# Side-chain changes in a nanobody designed against indole-3-glycerol phosphate synthase

The target is indole-3-glycerol phosphate synthase from Flavobacteriales.

Target sequence: MNILDKIIYEKQKEVSKNRILYPIQKLEKSILFNRKSLSLVRSIEKSCAGIIAEFKRKSPSKGIINDAISMEKVVKDYEEAGASGISILTDYSFFSGKNENLTKTRSIVSIPLLRKDFIIDEYQIIESKSIGSDVILLIAEILSKKKIKDFASLAKSLDLEVIIEIHCEKEIEKLTENSDIIGINNRNLRTFLVDFKNCSKLVSKVPKNYMKIAESGITDVESILHLQKKGFQGFLIGENFMKDKDPGKSCRNMIKALKSHENKNHNEI

Starting nanobody, numbered sequentially: QVQLVESGGALVQPGGSLRLSCAASGFDFSIAVMRWYRQAPGKEREWVAGMITGIDVTSYEDSVKGRFTISRDDARNTVYLQMNSLKPEDTAVYYCNVFKRGNYWGQGTQVTVSS

Predicted complex (target, then binder):
Amino acid sequence: MNILDKIIYEKQKEVSKNRILYPIQKLEKSILFNRKSLSLVRSIEKSCAGIIAEFKRKSPSKGIINDAISMEKVVKDYEEAGASGISILTDYSFFSGKNENLTKTRSIVSIPLLRKDFIIDEYQIIESKSIGSDVILLIAEILSKKKIKDFASLAKSLDLEVIIEIHCEKEIEKLTENSDIIGINNRNLRTFLVDFKNCSKLVSKVPKNYMKIAESGITDVESILHLQKKGFQGFLIGENFMKDKDPGKSCRNMIKALKSHENKNHNEI
Amino acid sequence: QVQLVESGGALVQPGGSLRLSCAASGFDFSIAVMRWYRQAPGKEREWVAGMITGIDVTSYEDSVKGRFTISRDDARNTVYLQMNSLKPEDTAVYYCNVFKRGNYWGQGTQVTVSS
Repeated sequence: MNILDKIIYEKQKEVSKNRILYPIQKLEKSILFNRKSLSLVRSIEKSCAGIIAEFKRKSPSKGIINDAISMEKVVKDYEEAGASGISILTDYSFFSGKNENLTKTRSIVSIPLLRKDFIIDEYQIIESKSIGSDVILLIAEILSKKKIKDFASLAKSLDLEVIIEIHCEKEIEKLTENSDIIGINNRNLRTFLVDFKNCSKLVSKVPKNYMKIAESGITDVESILHLQKKGFQGFLIGENFMKDKDPGKSCRNMIKALKSHENKNHNEI
Repeated sequence: QVQLVESGGALVQPGGSLRLSCAASGFDFSIAVMRWYRQAPGKEREWVAGMITGIDVTSYEDSVKGRFTISRDDARNTVYLQMNSLKPEDTAVYYCNVFKRGNYWGQGTQVTVSS
């Protein structure tokens, strides 16, 4: 059983347990459930580079990345750095994330929050709304076209934006009218190998009307500028910031460098 | 129209305690993201504490954890900041904030921690 299959198996057990502990009727009574969501799409459109800064202490591929720094400090620093949104891991078993991290971040920052998790059941979409998320992730590798359509429709009905994550051309057929953002992941979810060429090959095959973000393996400004020319408007970055002893400063330095290059390009027209 | 009115700022000695109040009006207090910020002379405004009204979610900046407590009175539409074990570096103008598709601020209340 590969690591992705293990993650999904454990997620099925988590959802079954949580449905008993926190029935849908209880989730729908959450004060946050009727909250108007913030738009990640609009936030990225207003930015120079559309950085989605990720808080991630641990991953299956790297183990512990950073377990010492305060989440509250990091997420506040990400907002102050000019991030367009914040990605919060909520998977406990493999990422040491939890739902209360996202809800607590909601009390700290005023920018869009992406729930970074493995959605396999409608329960999790309702749960995402109840904990204060603005954006959910649907992974084409683990979901059928029908499930993506149904899950995206449910998410939109709850005032959530939807990221559809793809790895290959065949998954493009799974996109729907309810796909707000298309994420192209450089990392193979089964092997953890990063193929940076994957983003470049796929982006031209995604219809132009979709907002596109690049995920995994993004470490420097030059790569971001290259991907922007290929049609990417946003960039999800976690490990590169979190491996630094000051992730907020790492994020700020990258955003400042991108703004400096943007001013240079504008002046050279 | 959103209104936030802070009160309770005073001069206190180091180690002392103080409770700030933020009376809120012009929005649905039953679900709001309410925060306290502070601004020391010559510094930028910094976040201190936050809460989501209507649920038991609070958050604190690292330097105030264990000393400051954010709370609310829903009947009075009021948010509080209980400040214990005050230090000279806590000296600032304290601002109440609400986020409702944008940030709204009160006019602030002065806290001075000095012997």

All structures and outcomes here come from a predictive model, and none has been confirmed by experiment.

## Round 1: Position 33

The first change is V to I at position 33, in CDR1, where the valine rests against target S107. The variant scores far above the starting design and becomes the running best.

I33 reaches both R106 and S107 on a target helix, so its extra carbon probably fills spare room. Binder R35 also gains a hydrogen bond to the target's S107 backbone, and binder E61 forms a salt bridge with target K76.

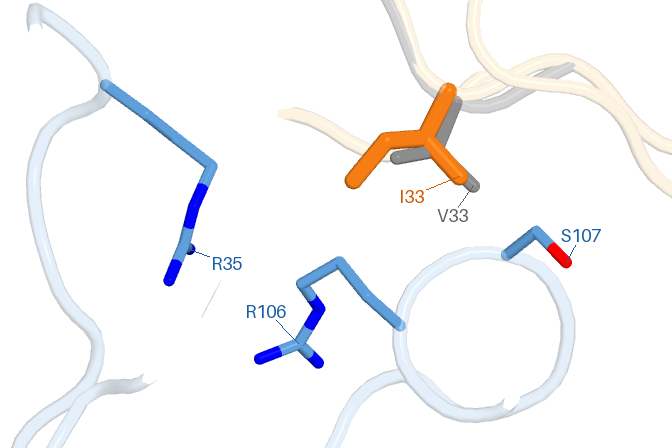
V to I at position 33 near target R35, R106 and S107, with the old side chain gray, the new one orange and target residues blue. In every panel, a dashed line is a polar contact in that particular model; the text goes by what most predictions agree on, which may be fewer bonds.

## Round 2: Position 57

In CDR2, V57 lies against target T103. Changing V to H at position 57 is predicted to impair binding severely. No reliable pose emerges, perhaps because a larger, polar ring suits this spot less than a compact hydrophobic group.

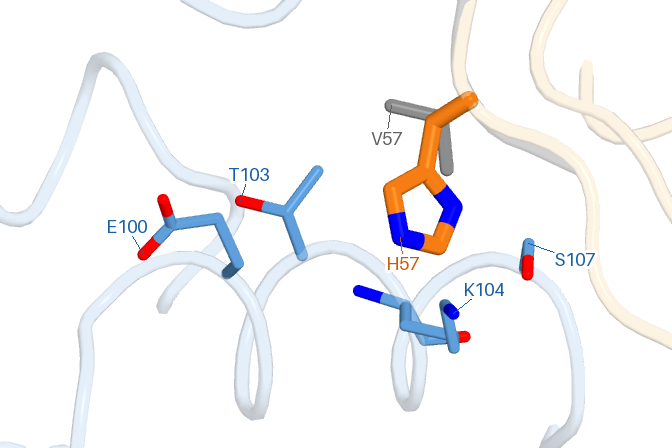
V to H at position 57, overlaid on the earlier design's pose, with target E100, T103, K104 and S107.

## Round 3: Position 57

The same contact with target T103 is altered by V to N at position 57. This variant scores far below the running best and cannot be placed with confidence. Asparagine is close to valine in size, which suggests that polarity or loss of valine's branched shape matters beyond bulk alone.

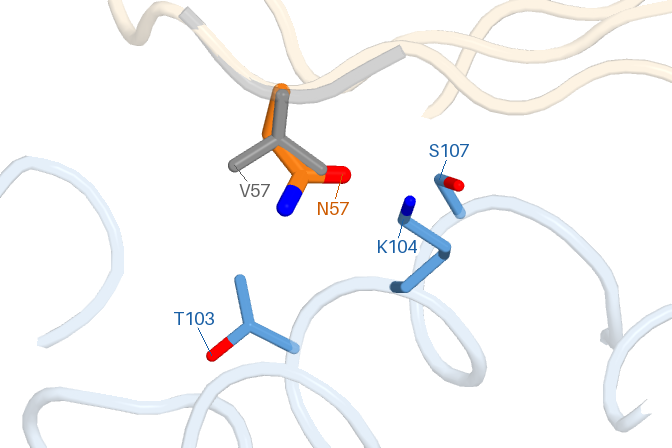
V to N at position 57, with target T103, K104 and S107.

## Round 4: Position 99

The change is F to L at position 99, in CDR3, where the ring touches target loop residues L38 and S110. It is predicted to be beneficial and is carried forward.

L99 touches only S110. Binder R35 trades its hydrogen bond to the target's S107 backbone for one to the I108 backbone, while binder I33 leaves S107. The smaller hydrophobic side chain may let the nanobody settle more comfortably.

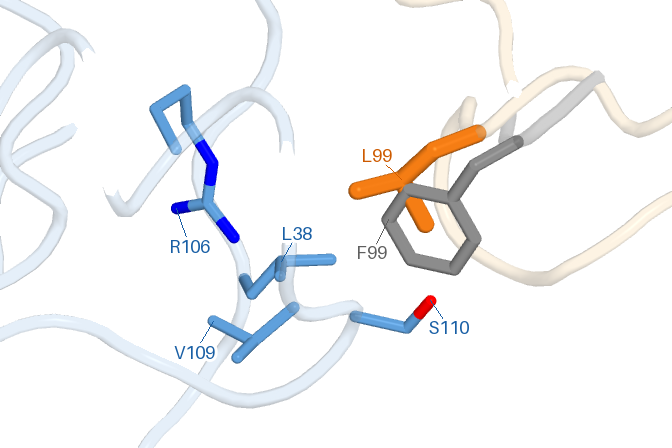
F to L at position 99, with target L38, R106, V109 and S110.

## Round 5: Position 99

Next comes L to D at position 99, replacing the leucine that meets target S110. The change is predicted to be deleterious.

D99 makes no lasting contact, and binder N103 loses its hydrogen bond to S110. Binder R35 gains backbone hydrogen bonds but approaches the likewise positive target R106. A charged carboxylate is probably a poor substitute for nonpolar packing here.

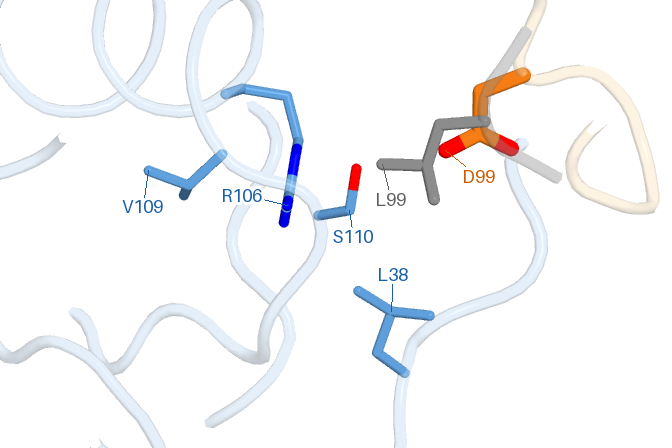
L to D at position 99, with target L38, R106, V109 and S110.

## Round 6: Positions 32 and 103

This round combines A to G at position 32 with N to D at position 103. A32, in CDR1, has no consistent target contact, whereas N103, in CDR3, hydrogen-bonds to target S110. Together they score far below the running best.

The pose becomes uncertain. Glycine may loosen CDR1, and aspartate cannot donate a hydrogen bond as the amide can, but their effects cannot be separated.

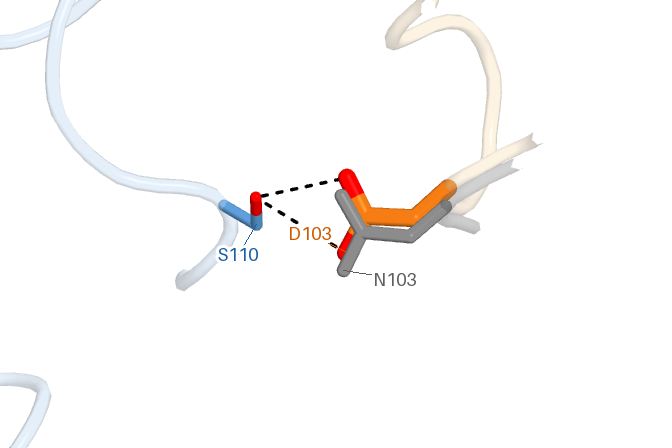
N to D at position 103, with target S110.

## Round 7: Position 33

Changing I to V at position 33 restores the original residue where isoleucine now touches target R106. The reversal is predicted to impair binding. V33 still touches R106, so the contacts leave the loss unexplained, although it agrees with the preference for isoleucine in round 1.

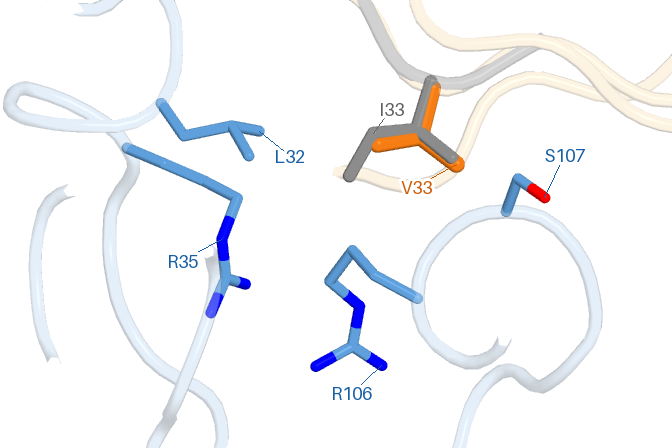
I to V at position 33, with target L32, R35, R106 and S107.

## Round 8: Position 50

G50, in CDR2, only grazes target S107. The change of G to N at position 50 is predicted to be strongly deleterious, and the model finds no dependable pose. There may be too little room for a side chain against the helix.

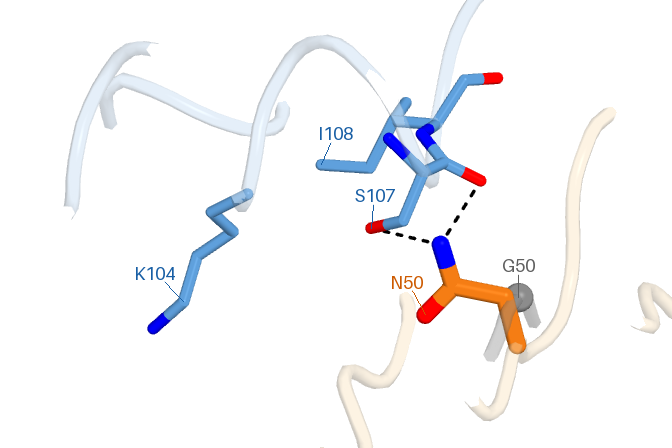
G to N at position 50, with target K104, S107 and I108.

## Round 9: Position 101

The change is R to G at position 101, in CDR3. The arginine forms a salt bridge with target D159 and leans on K36, but sits near the positive charges of both K36 and R42. The variant scores about level with the running best and is not kept.

G101 merely brushes target L38. The lost attraction and relieved repulsion may roughly cancel.

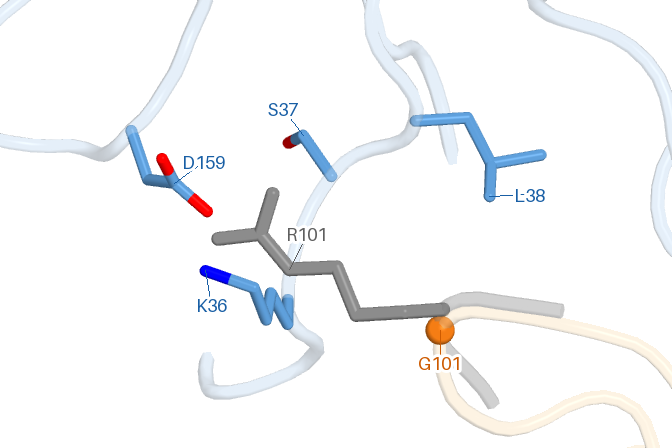
R to G at position 101, with target K36, S37, L38 and D159.

## Round 10: Position 55

Binder I55, in CDR2, contacts target I31. With I to F at position 55, the design scores far below the running best and has no trustworthy pose. Both residues are hydrophobic, so the ring's size or rigidity is the likelier difficulty.

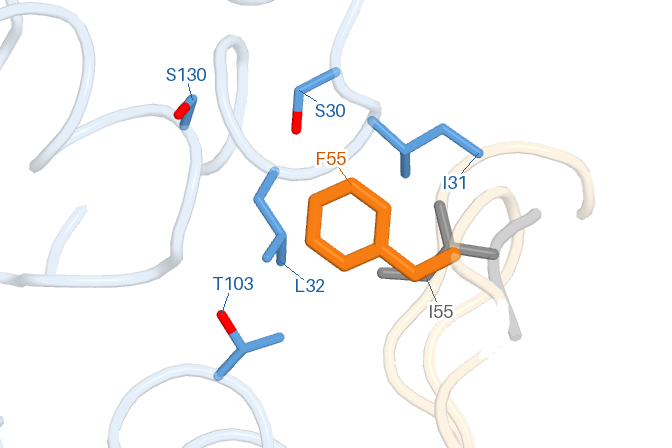
I to F at position 55, with target S30, I31, L32, T103 and S130.

## Round 11: Position 99

The leucine against target S110 is replaced by changing L to Y at position 99. Binding is predicted to be greatly impaired, and the binder's placement is unresolved. Since phenylalanine holds a pose here in earlier designs, the added length or polarity of tyrosine's hydroxyl may be responsible.

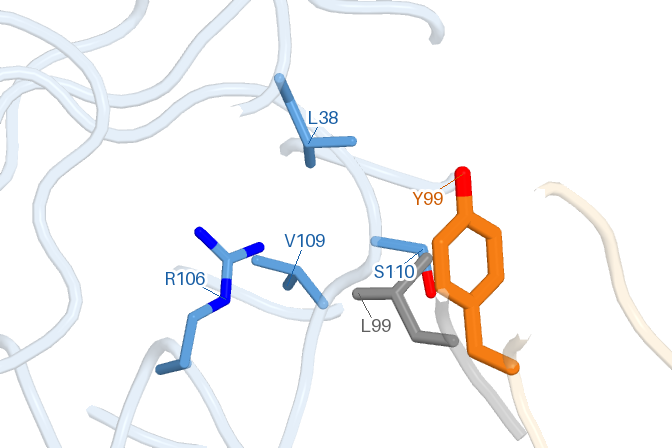
L to Y at position 99, with target L38, R106, V109 and S110.

## Round 12: Positions 55 and 101

Here I to L at position 55 accompanies R to N at position 101. The old residues touch target I31 and target K36 and D159, respectively. The pair is predicted to be neutral and is not retained.

L55 reaches target I31 and L32, while N101 only skims L38. The result is consistent with tolerance of an aliphatic residue at 55 and a dispensable arginine at 101, though opposing effects could be hidden.

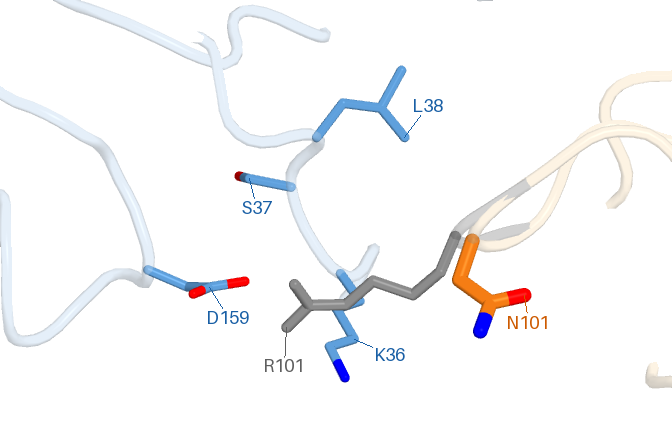
R to N at position 101, with target K36, S37, L38 and D159.

## Round 13: Positions 29 and 101

This round pairs F to G at position 29 with R to N at position 101. F29, in CDR1, has no stable target contact, and R101 lies by target K36, R42 and D159. The variant scores above the running best, and both changes are carried forward.

G29 also stays clear of the target, and N101 lightly touches K36. Binder A32 takes over contact with target I31 from binder I31 and I55, and I33 gains target L32. CDR1 may have shifted, but neither change is tested alone, so neither can take the credit.

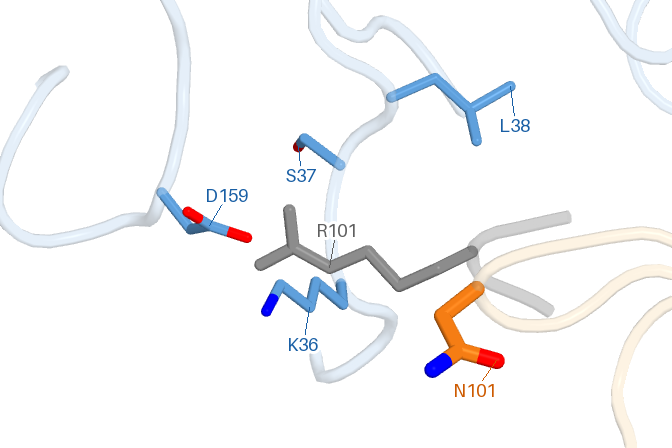
R to N at position 101, with target K36, S37, L38 and D159.

## Round 14: Position 33

I33 now sits against target L32 and R106. Changing I to Y at position 33 is predicted to be highly deleterious, leaving no credible pose. A space that favors isoleucine over valine is probably still too small for an aromatic ring.

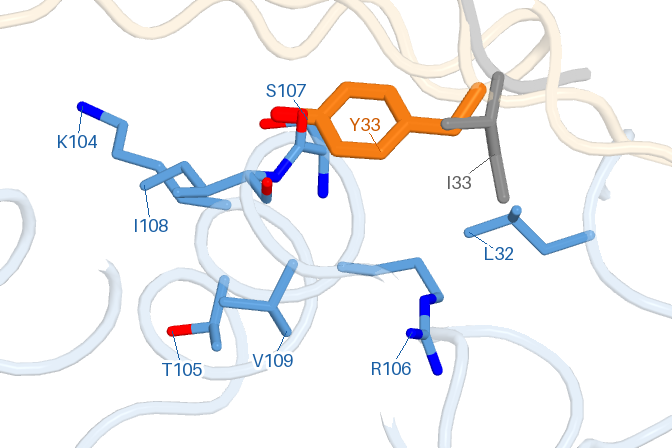
I to Y at position 33, overlaid on the earlier design's pose, with target L32 and K104 through V109.

## Round 15: Position 50

The change is G to A at position 50, where glycine has marginal contact with target S107. The variant scores far below the running best.

A50 presses on S107 and binder I33 regains that contact, but binder R35, I52 and S59 lose contacts with target S107, R106 and K104, respectively. As with asparagine, crowding is plausible: even a methyl group seems to displace neighboring residues.

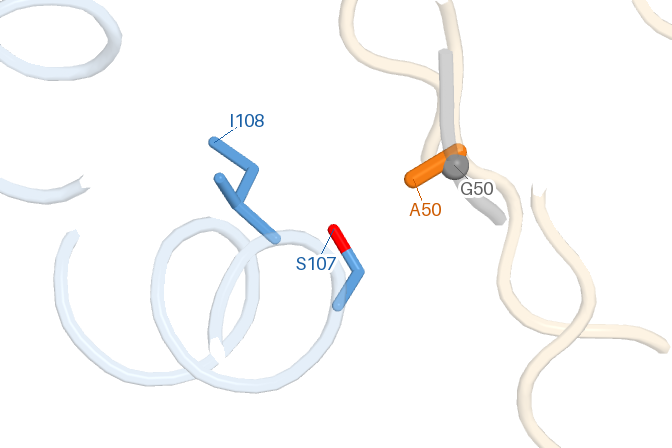
G to A at position 50, with target S107 and I108.

## The final design and the target's preferences

The best design overall comes from round 13 and carries G29, I33, L99 and N101. It scores far above the start, with a confidently predicted interface.

Final sequence: QVQLVESGGALVQPGGSLRLSCAASGFDGSIAIMRWYRQAPGKEREWVAGMITGIDVTSYEDSVKGRFTISRDDARNTVYLQMNSLKPEDTAVYYCNVLKNGNYWGQGTQVTVSS

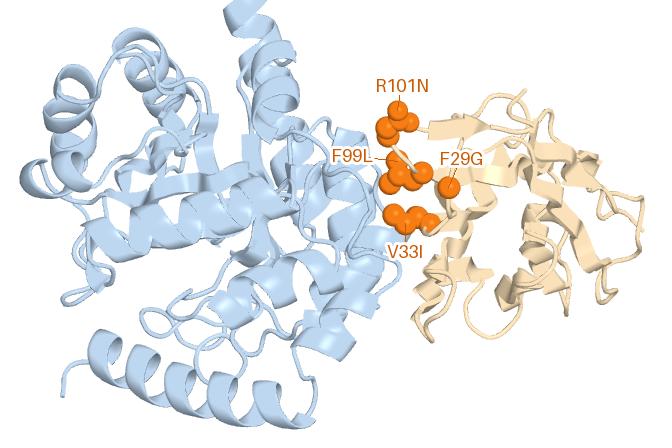
The final complex, with the target pale blue, the binder pale orange and side chains that differ from the start as orange spheres.

The predictions favor a close fit around the target helix spanning T103 to I108. Binder I33 and I52 bridge it to target L32, V57 covers T103 and K104, and W47 meets K76 and I108. Hydrogen bonds run from binder S59 to S107, from R35 to S110 and the I108 and V109 backbone, and from N103 to S110. Framework D62 bonds to target S70, and K65 pairs with target E72. Of these binder positions, only 33 and 57 are varied alone.

The favored side chains are modest and aliphatic: isoleucine at 33, valine at 57, leucine at 99, and isoleucine or perhaps leucine at 55. Position 50 is best left as glycine, while 101 appears not to need its salt bridge. The predictions argue against tyrosine at 33 or 99, phenylalanine at 55, polar replacements at 57, aspartate at 99 and even a small side chain at 50.